# Mutating a minibinder against protein flightless-1 homolog

The target is protein flightless-1 homolog.

Target sequence: MAATGVLPFIRGVDLSGNDFKGGYFPEHVKSMSSLRWLKLNRTGLCYLPEEVAALQKLEHLSVSHNSLTTLHGELSSLPNLRAVVARANNLKNSGVPDDIFQLDDLSVLDLSFNQLTEIPRDLGELQNIAGLNLSHN

Starting minibinder: DEEEEEQEIAAEFLNSLLAALSDFTKEELKEVIKEGLKDSPAEFEIEIDDLFLDIEIEKNDKGDVDSLKIYVVLTDKDGKVLLEAYFFIEFD

In silico complex, binder last:
Amino acid sequence: MAATGVLPFIRGVDLSGNDFKGGYFPEHVKSMSSLRWLKLNRTGLCYLPEEVAALQKLEHLSVSHNSLTTLHGELSSLPNLRAVVARANNLKNSGVPDDIFQLDDLSVLDLSFNQLTEIPRDLGELQNIAGLNLSHN
Amino acid sequence: DEEEEEQEIAAEFLNSLLAALSDFTKEELKEVIKEGLKDSPAEFEIEIDDLFLDIEIEKNDKGDVDSLKIYVVLTDKDGKVLLEAYFFIEFD
Repeated sequence: MAATGVLPFIRGVDLSGNDFKGGYFPEHVKSMSSLRWLKLNRTGLCYLPEEVAALQKLEHLSVSHNSLTTLHGELSSLPNLRAVVARANNLKNSGVPDDIFQLDDLSVLDLSFNQLTEIPRDLGELQNIAGLNLSHN
Repeated sequence: DEEEEEQEIAAEFLNSLLAALSDFTKEELKEVIKEGLKDSPAEFEIEIDDLFLDIEIEKNDKGDVDSLKIYVVLTDKDGKVLLEAYFFIEFD
């Protein structure tokens, strides 16, 4: 039977503006095996939902205007990730995982309006970066 | 307490919606969409009590539904948005 039904055909999801504080992020998202873009702006998140690590075809992740103190969450395991937008969070230097800079295809990285006090040392390893925003830190 | 209660209501609705989507086959969903579109070739809206649902479709060259965009809003009795979700589905 279709245990996941049409979930594998979902290519994009915008859940921005919903309140996911306290672990209310829907676990069914991990079954969206073909998801290409996910928007979770203004959702009260303090950390990346663990379900994101299952999204092996994900290309774009937006988590702007949250309370993230870290981007740790296995993003380096997402082989197609091309854009990470985390504008206006609470990221400090230690909250930017070094392995994000191992994503060879990453072309957009927006960490503006955070609490970074220095340029990440491994930033130069991003060979295909086309959109980098570190302003207002 | 009130914020947490609203959060739970929205989460339960979202989980129920996704569970329903997990039960539809591709063919079943296409049939439901075709019935909703018989008098409106590209878009239809449903508004029932606290739920707003908007569905837009795109058809391939043969006239078969090729993709759909689902927009859902759930409100409380005062019009406060409890859930807002957008799904893009593409059929192969």

All structures and binding effects here are computational predictions, with no experimental measurements behind them.

## Step 1: L21M + F24Y + E90I

With L21M + F24Y + E90I, computed binding went down sharply, and no reliable complex emerged. Binder Leu21 and Phe24 had made backbone hydrogen bonds with target Val6, while strand residue Glu90 had formed a salt bridge with target Arg11. Isoleucine cannot supply that charge, but no single mutation could be blamed.

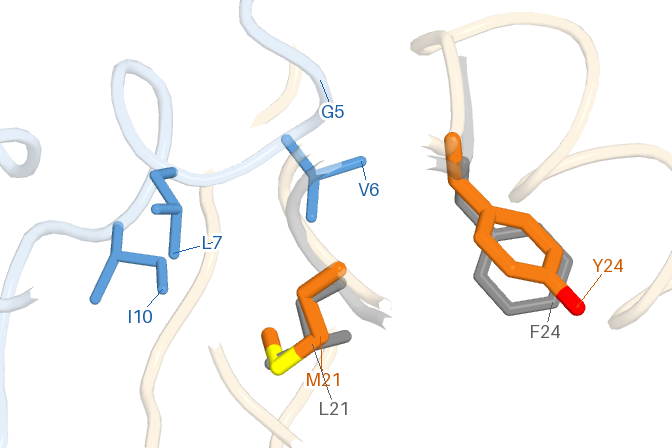
L21M and F24Y near target Gly5, Val6, Leu7 and Ile10, with old side chains gray, new ones orange and target residues blue. Dashes in these pictures mark polar contacts in a single prediction; the text follows the consensus of the predictions, so the two can differ.

## Step 2: T25Y

T25Y ranked far lower. The binder's loop threonine had only grazed target Val6, and tyrosine found no lasting contact. In the binder's first helix, Gln7 and Glu8 lost hydrogen bonds while Asn15 gained others, suggesting that the bulky ring shifted the binder's placement.

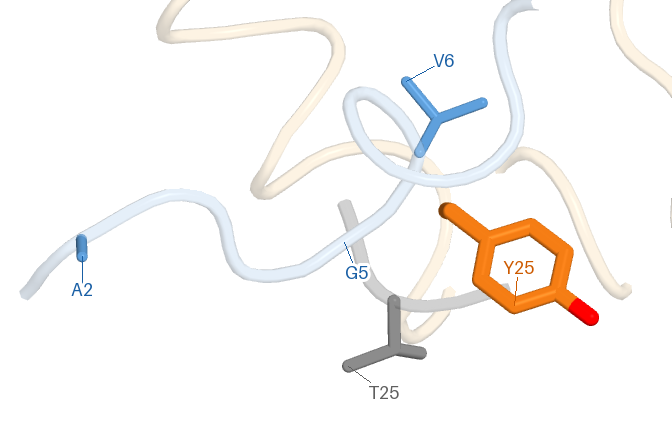
T25Y with target Ala2, Gly5 and Val6.

## Step 3: A11W

A11W was computed to be favorable and became the running best. Alanine, in the first helix, had simply rested against target Tyr24. Tryptophan kept that packing, hydrogen-bonded to the backbone of target Asp19, and bonded to Tyr24 through its own backbone. Binder Asn15 also engaged Tyr24, although Gln7 lost contacts. A ring bearing a hydrogen-bond donor apparently suited this partly aromatic, partly polar site.

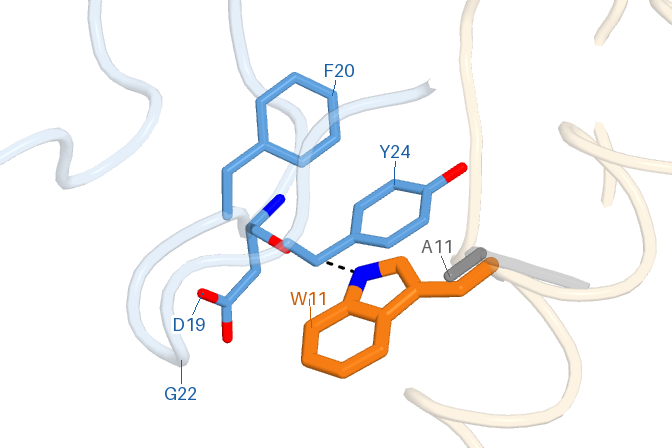
A11W with target Asp19, Phe20 and Tyr24.

## Step 4: F24K

F24K was predicted to impair binding severely. The binder's loop lost its backbone hydrogen bond with target Val6, and the hydrogen bonds from binder Trp11 and Asn15 disappeared too. Lysine has the same backbone groups, so the phenyl ring may have been holding the loop in shape.

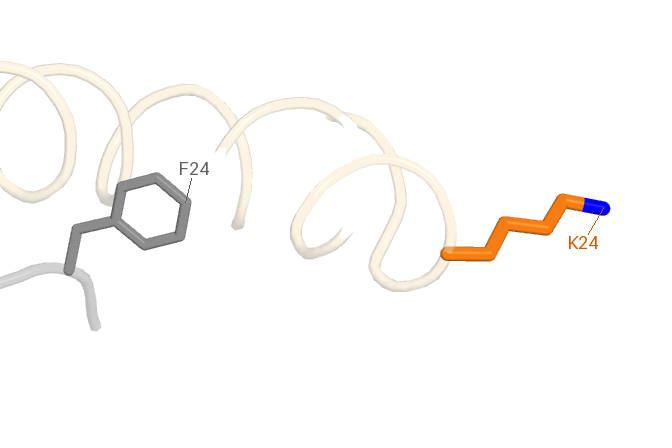
F24K with the old binder laid onto the new pose, where no target residue is close enough to be drawn.

## Step 5: A85H

A85H was computed to be strongly unfavorable, leaving no dependable pose. Alanine, on the binder's interface strand, had lightly touched target Asp14 and Leu15. There was probably too little room for an imidazole ring.

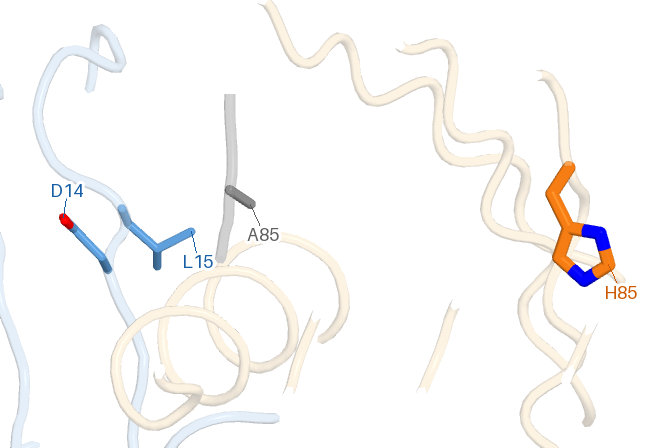
A85H laid onto the earlier design's pose, beside target Asp14 and Leu15.

## Step 6: Q7R

Q7R left computed binding about level and was not kept. Binder Gln7 had hydrogen-bonded to the backbone of target Asp19. Arginine formed a salt bridge with Asp19 instead, but also approached the like charge of target Lys21, and binder Trp11 and Asn15 lost hydrogen bonds. Gains and losses may have canceled.

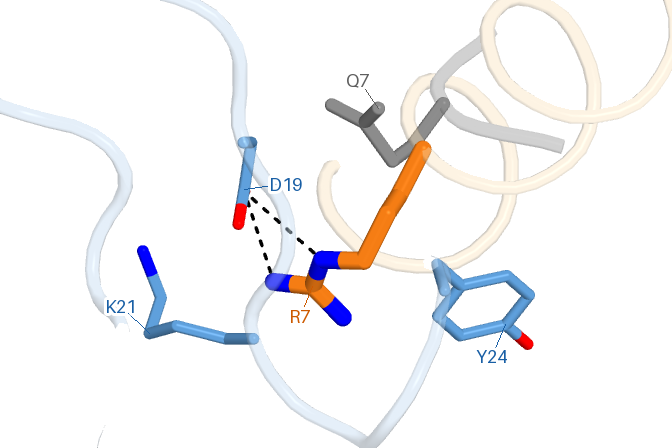
Q7R with target Asp19, Lys21 and Tyr24.

## Step 7: W11H + K26P + A42N

W11H + K26P + A42N was predicted to improve binding, and all three mutations entered the running best. Histidine, also a ring with a donor, preserved tryptophan's contacts with target Asp19 and Tyr24. In the binder's second helix, proline retained lysine's packing against target Phe9 and added Val6, a good match for these nonpolar residues. Binder loop position 42 had no persistent target contact before or after. The credit could not be divided.

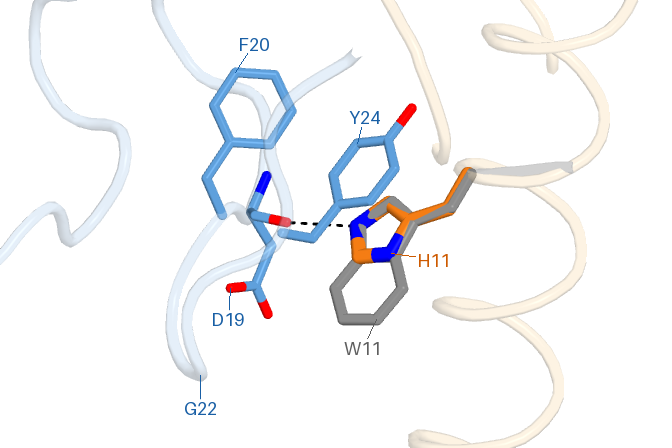
W11H with target Asp19, Phe20 and Tyr24.

## Step 8: L18R

Computed binding went down steeply with L18R. Leucine, in the first helix, had packed against target Pro26, His28 and Met32. Arginine reached target Leu7 but left Pro26, and binder His11 lost its hydrogen bonds. A long, charged side chain seemed poorly suited to this largely nonpolar patch.

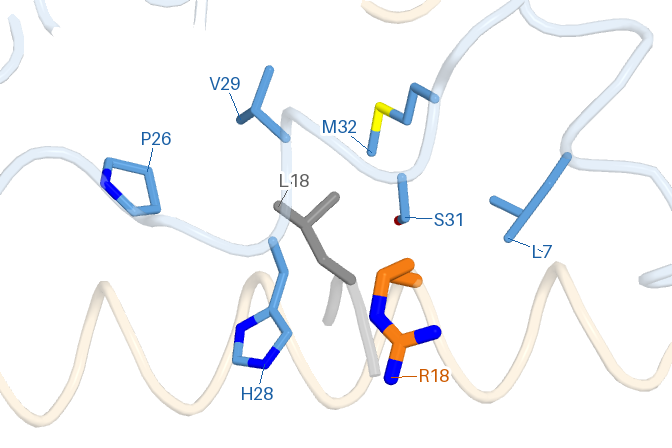
L18R with target Leu7, Pro26, His28 and Met32.

## Step 9: S22A

S22A ranked about the same and was set aside. Like serine, alanine near the end of the first helix packed against target Leu7 and made a backbone hydrogen bond with Gly5; it also touched Thr4. The hydroxyl appeared dispensable.

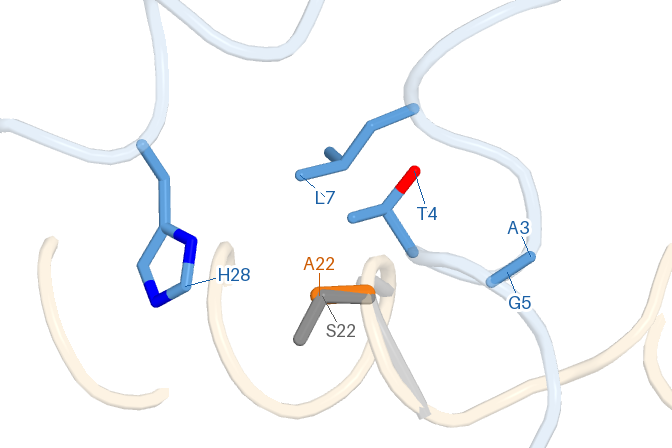
S22A with target Thr4, Gly5 and Leu7.

## Step 10: I89V

I89V made little predicted difference, so isoleucine stayed. The shorter strand residue still packed against target Phe9 but no longer reached Ile10. Binder Leu21 and Pro26 lost packing with target Val6, while binder Thr25 met target Met1. A slightly smaller hydrophobic group was evidently tolerated.

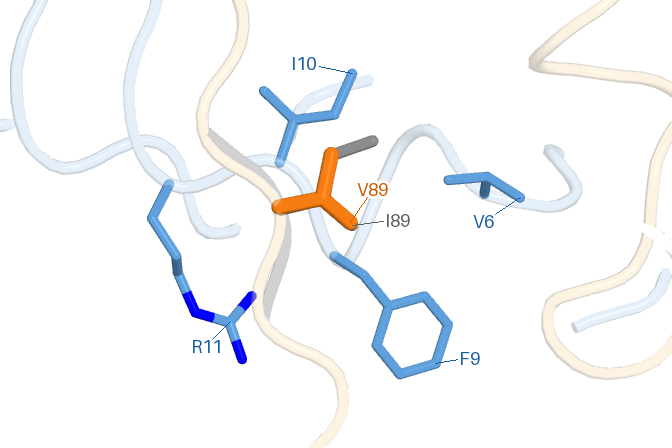
I89V with target Val6, Phe9 and Ile10.

## Step 11: A19D + E84Q + F87I

A19D + E84Q + F87I was computed to be roughly neutral and was not adopted. Binder position 19 still only brushed target His28. On the binder's strand, Gln84 kept its backbone hydrogen bond to target Asn18 and added a bond to the backbone of Ser16. Binder position 87 stayed hydrophobic, trading target Val13 for Ile10.

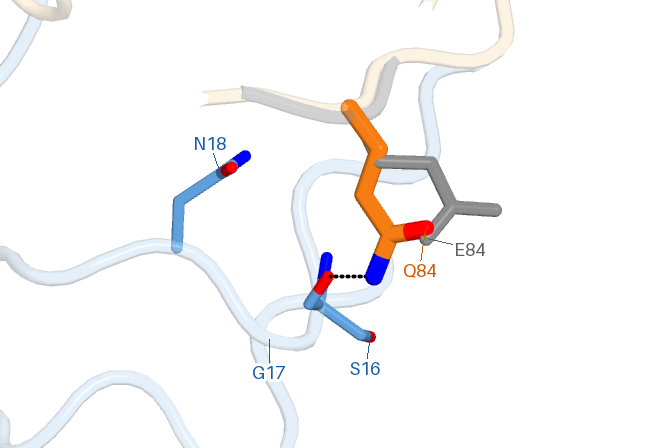
E84Q with target Ser16, Gly17 and Asn18.

## Step 12: L14E + L21I + E84V

L14E + L21I + E84V ranked far lower, with no trustworthy pose. Binder Leu14 had packed against target Leu15, Phe20 and Pro26, where burying a carboxylate would likely be costly. That explanation remained tentative, because the binder residues contacting target Val6 and Asn18 changed as well.

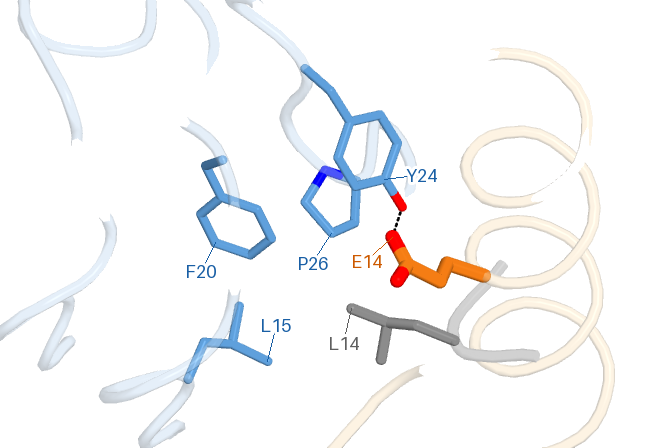
L14E with target Leu15, Phe20 and Pro26.

## Step 13: H11K + D23N + E90K

After H11K + D23N + E90K, computed binding hardly moved, and the running best stood. Binder Lys11 packed against target Tyr24 without histidine's hydrogen bonds, and Asn23 gained only a glancing contact with target Gly5. Binder Lys90 lost the salt bridge to target Arg11 but kept packing there, along with the backbone bond to Phe9. The salt bridge therefore seemed nonessential in this combination.

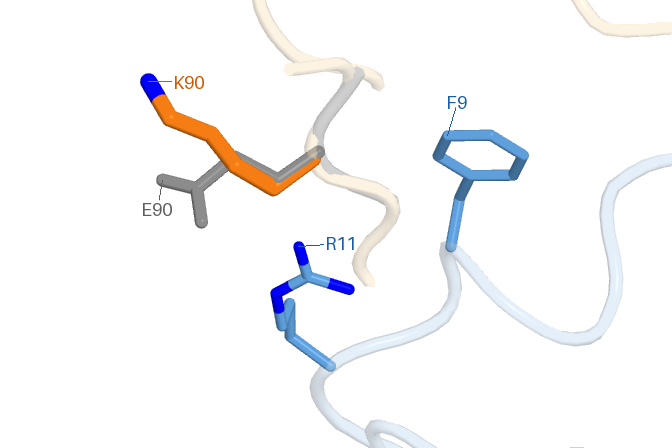
E90K with target Phe9 and Arg11.

## Step 14: F88V

F88V had no clear effect on predicted binding and was not retained. Valine packed against target Trp37 instead of Arg11 and Gly12, yet kept the backbone hydrogen bonds to both. Strand pairing probably mattered more here than the ring.

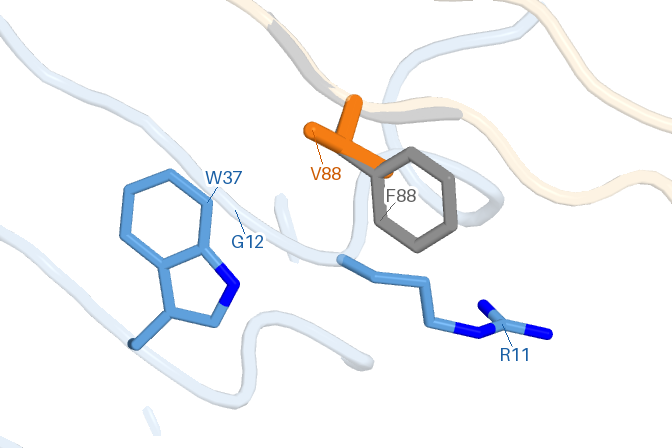
F88V with target Arg11, Gly12 and Trp37.

## Step 15: N15T + F87E + F91R

N15T + F87E + F91R was predicted to impair binding greatly, and the pose became uncertain. Binder Asn15 had hydrogen-bonded to target Tyr24, while Phe87 and Phe91 had packed against target Val13 and Phe9, respectively. Placing charges against those nonpolar residues was a plausible cause, though no mutation was tested alone.

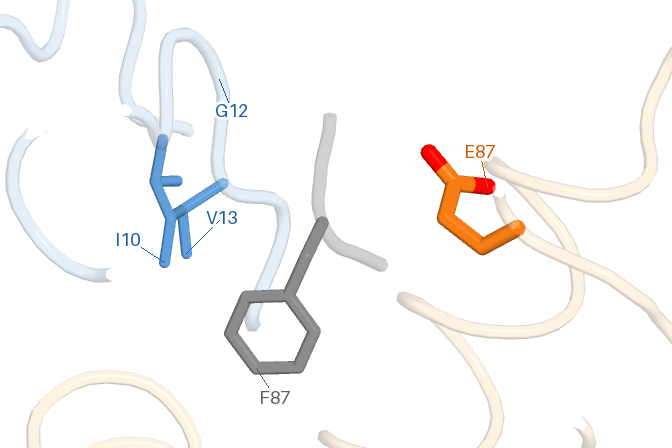
F87E laid onto the earlier design's pose, beside target Ile10, Gly12 and Val13.

## Step 16: L18Y

L18Y was computed to be highly unfavorable. Tyrosine kept leucine's contacts with target Pro26, His28 and Met32 and even added Val29, so the contacts did not explain the drop. Its bulk or its hydroxyl may have fitted poorly.

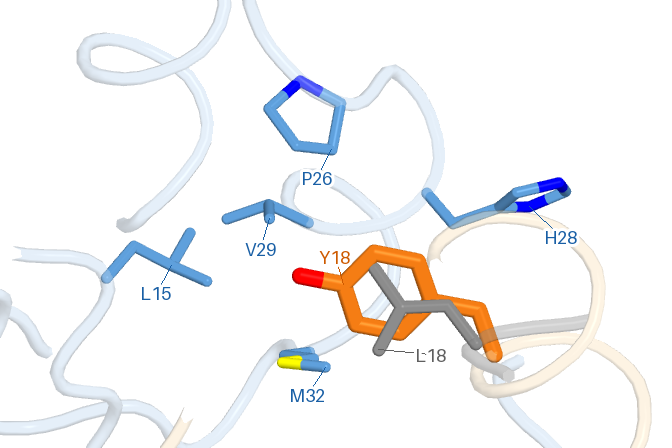
L18Y with target Pro26, His28, Val29 and Met32.

## Step 17: L18N

L18N ranked lower, though less drastically than arginine or tyrosine at this position. The polar amide touched target His28 but lost Pro26 and Met32. Together, these variants suggested a need for a nonpolar side chain of about leucine's size.

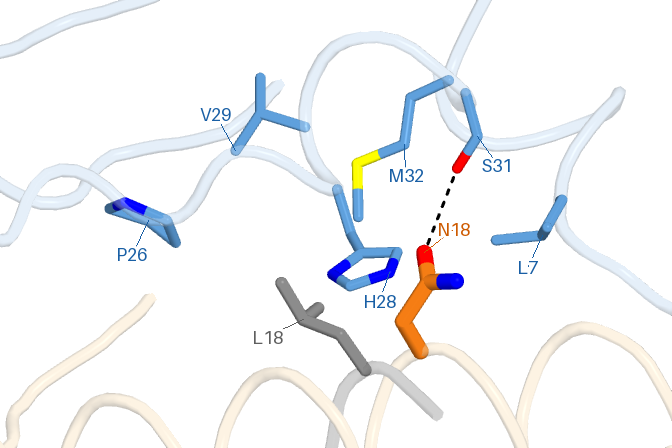
L18N with target Pro26, His28 and Met32.

## Step 18: Q7Y + A85R + E90Y

With Q7Y + A85R + E90Y, computed binding went down markedly, and no convincing complex formed. Binder Gln7 had lain against target Asp19, and Glu90 against Arg11. Crowding by arginine at binder position 85 would agree with the A85H result, but either tyrosine could have contributed.

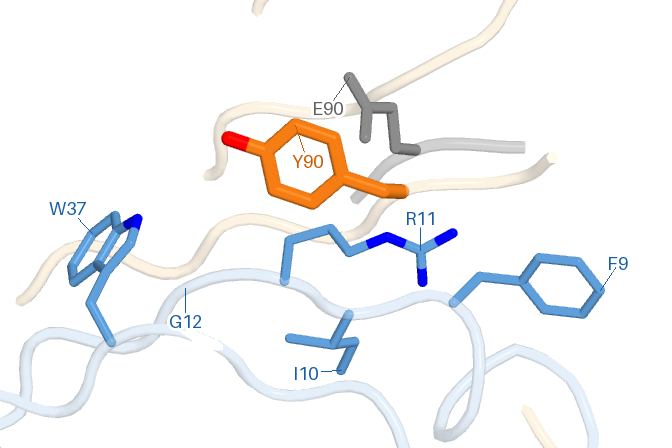
E90Y laid onto the earlier design's pose, near target Phe9, Arg11 and Trp37.

## The final design

The best design came from step 7 and differed from the start by A11H + K26P + A42N. It ranked far higher than the starting binder, with a confidently predicted interface.

Final sequence: DEEEEEQEIAHEFLNSLLAALSDFTPEELKEVIKEGLKDSPNEFEIEIDDLFLDIEIEKNDKGDVDSLKIYVVLTDKDGKVLLEAYFFIEFD

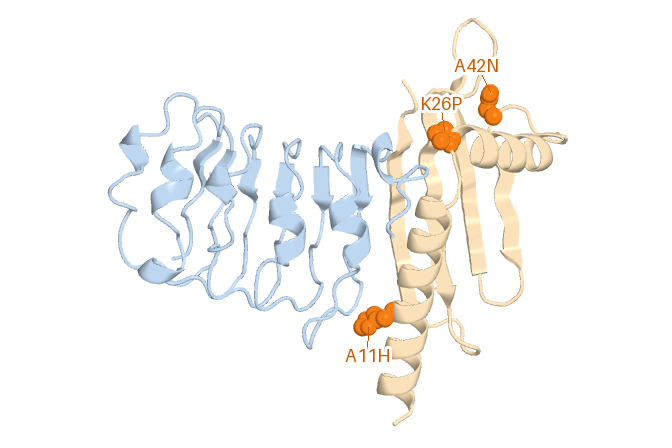
The final complex, with the target pale blue, the binder pale orange and side chains that differ from the start as orange spheres.

## What the target wants

The predictions favor a binder strand whose positions 86, 88 and 90 pair through the backbone with target Asp14, Gly12, Arg11 and Phe9. Side chains at 88 and 90 can vary somewhat, while 85 appears to need a small one. Hydrophobic residues at binder positions 87, 89 and 91 suit target Val13, Ile10 and Phe9.

On the binder's first helix, the predictions favor a hydrogen-bonding ring at 11, facing target Asp19 and Tyr24, although lysine was tolerated in one combination. Binder Leu14 and Leu18 cover the nonpolar surface around target Pro26. Near target Gly5, Val6 and Phe9, the favored arrangement has backbone hydrogen bonds from binder positions 21, 22 and 24, with phenylalanine at 24 and nonpolar packing from 21, 26 and 29.

The binder changes to avoid are bulk at 25 or 85, lysine at 24, and charged, polar or oversized residues at 18. Charges at 14, 87 and 91 are also suspect, though they were seen only alongside other mutations.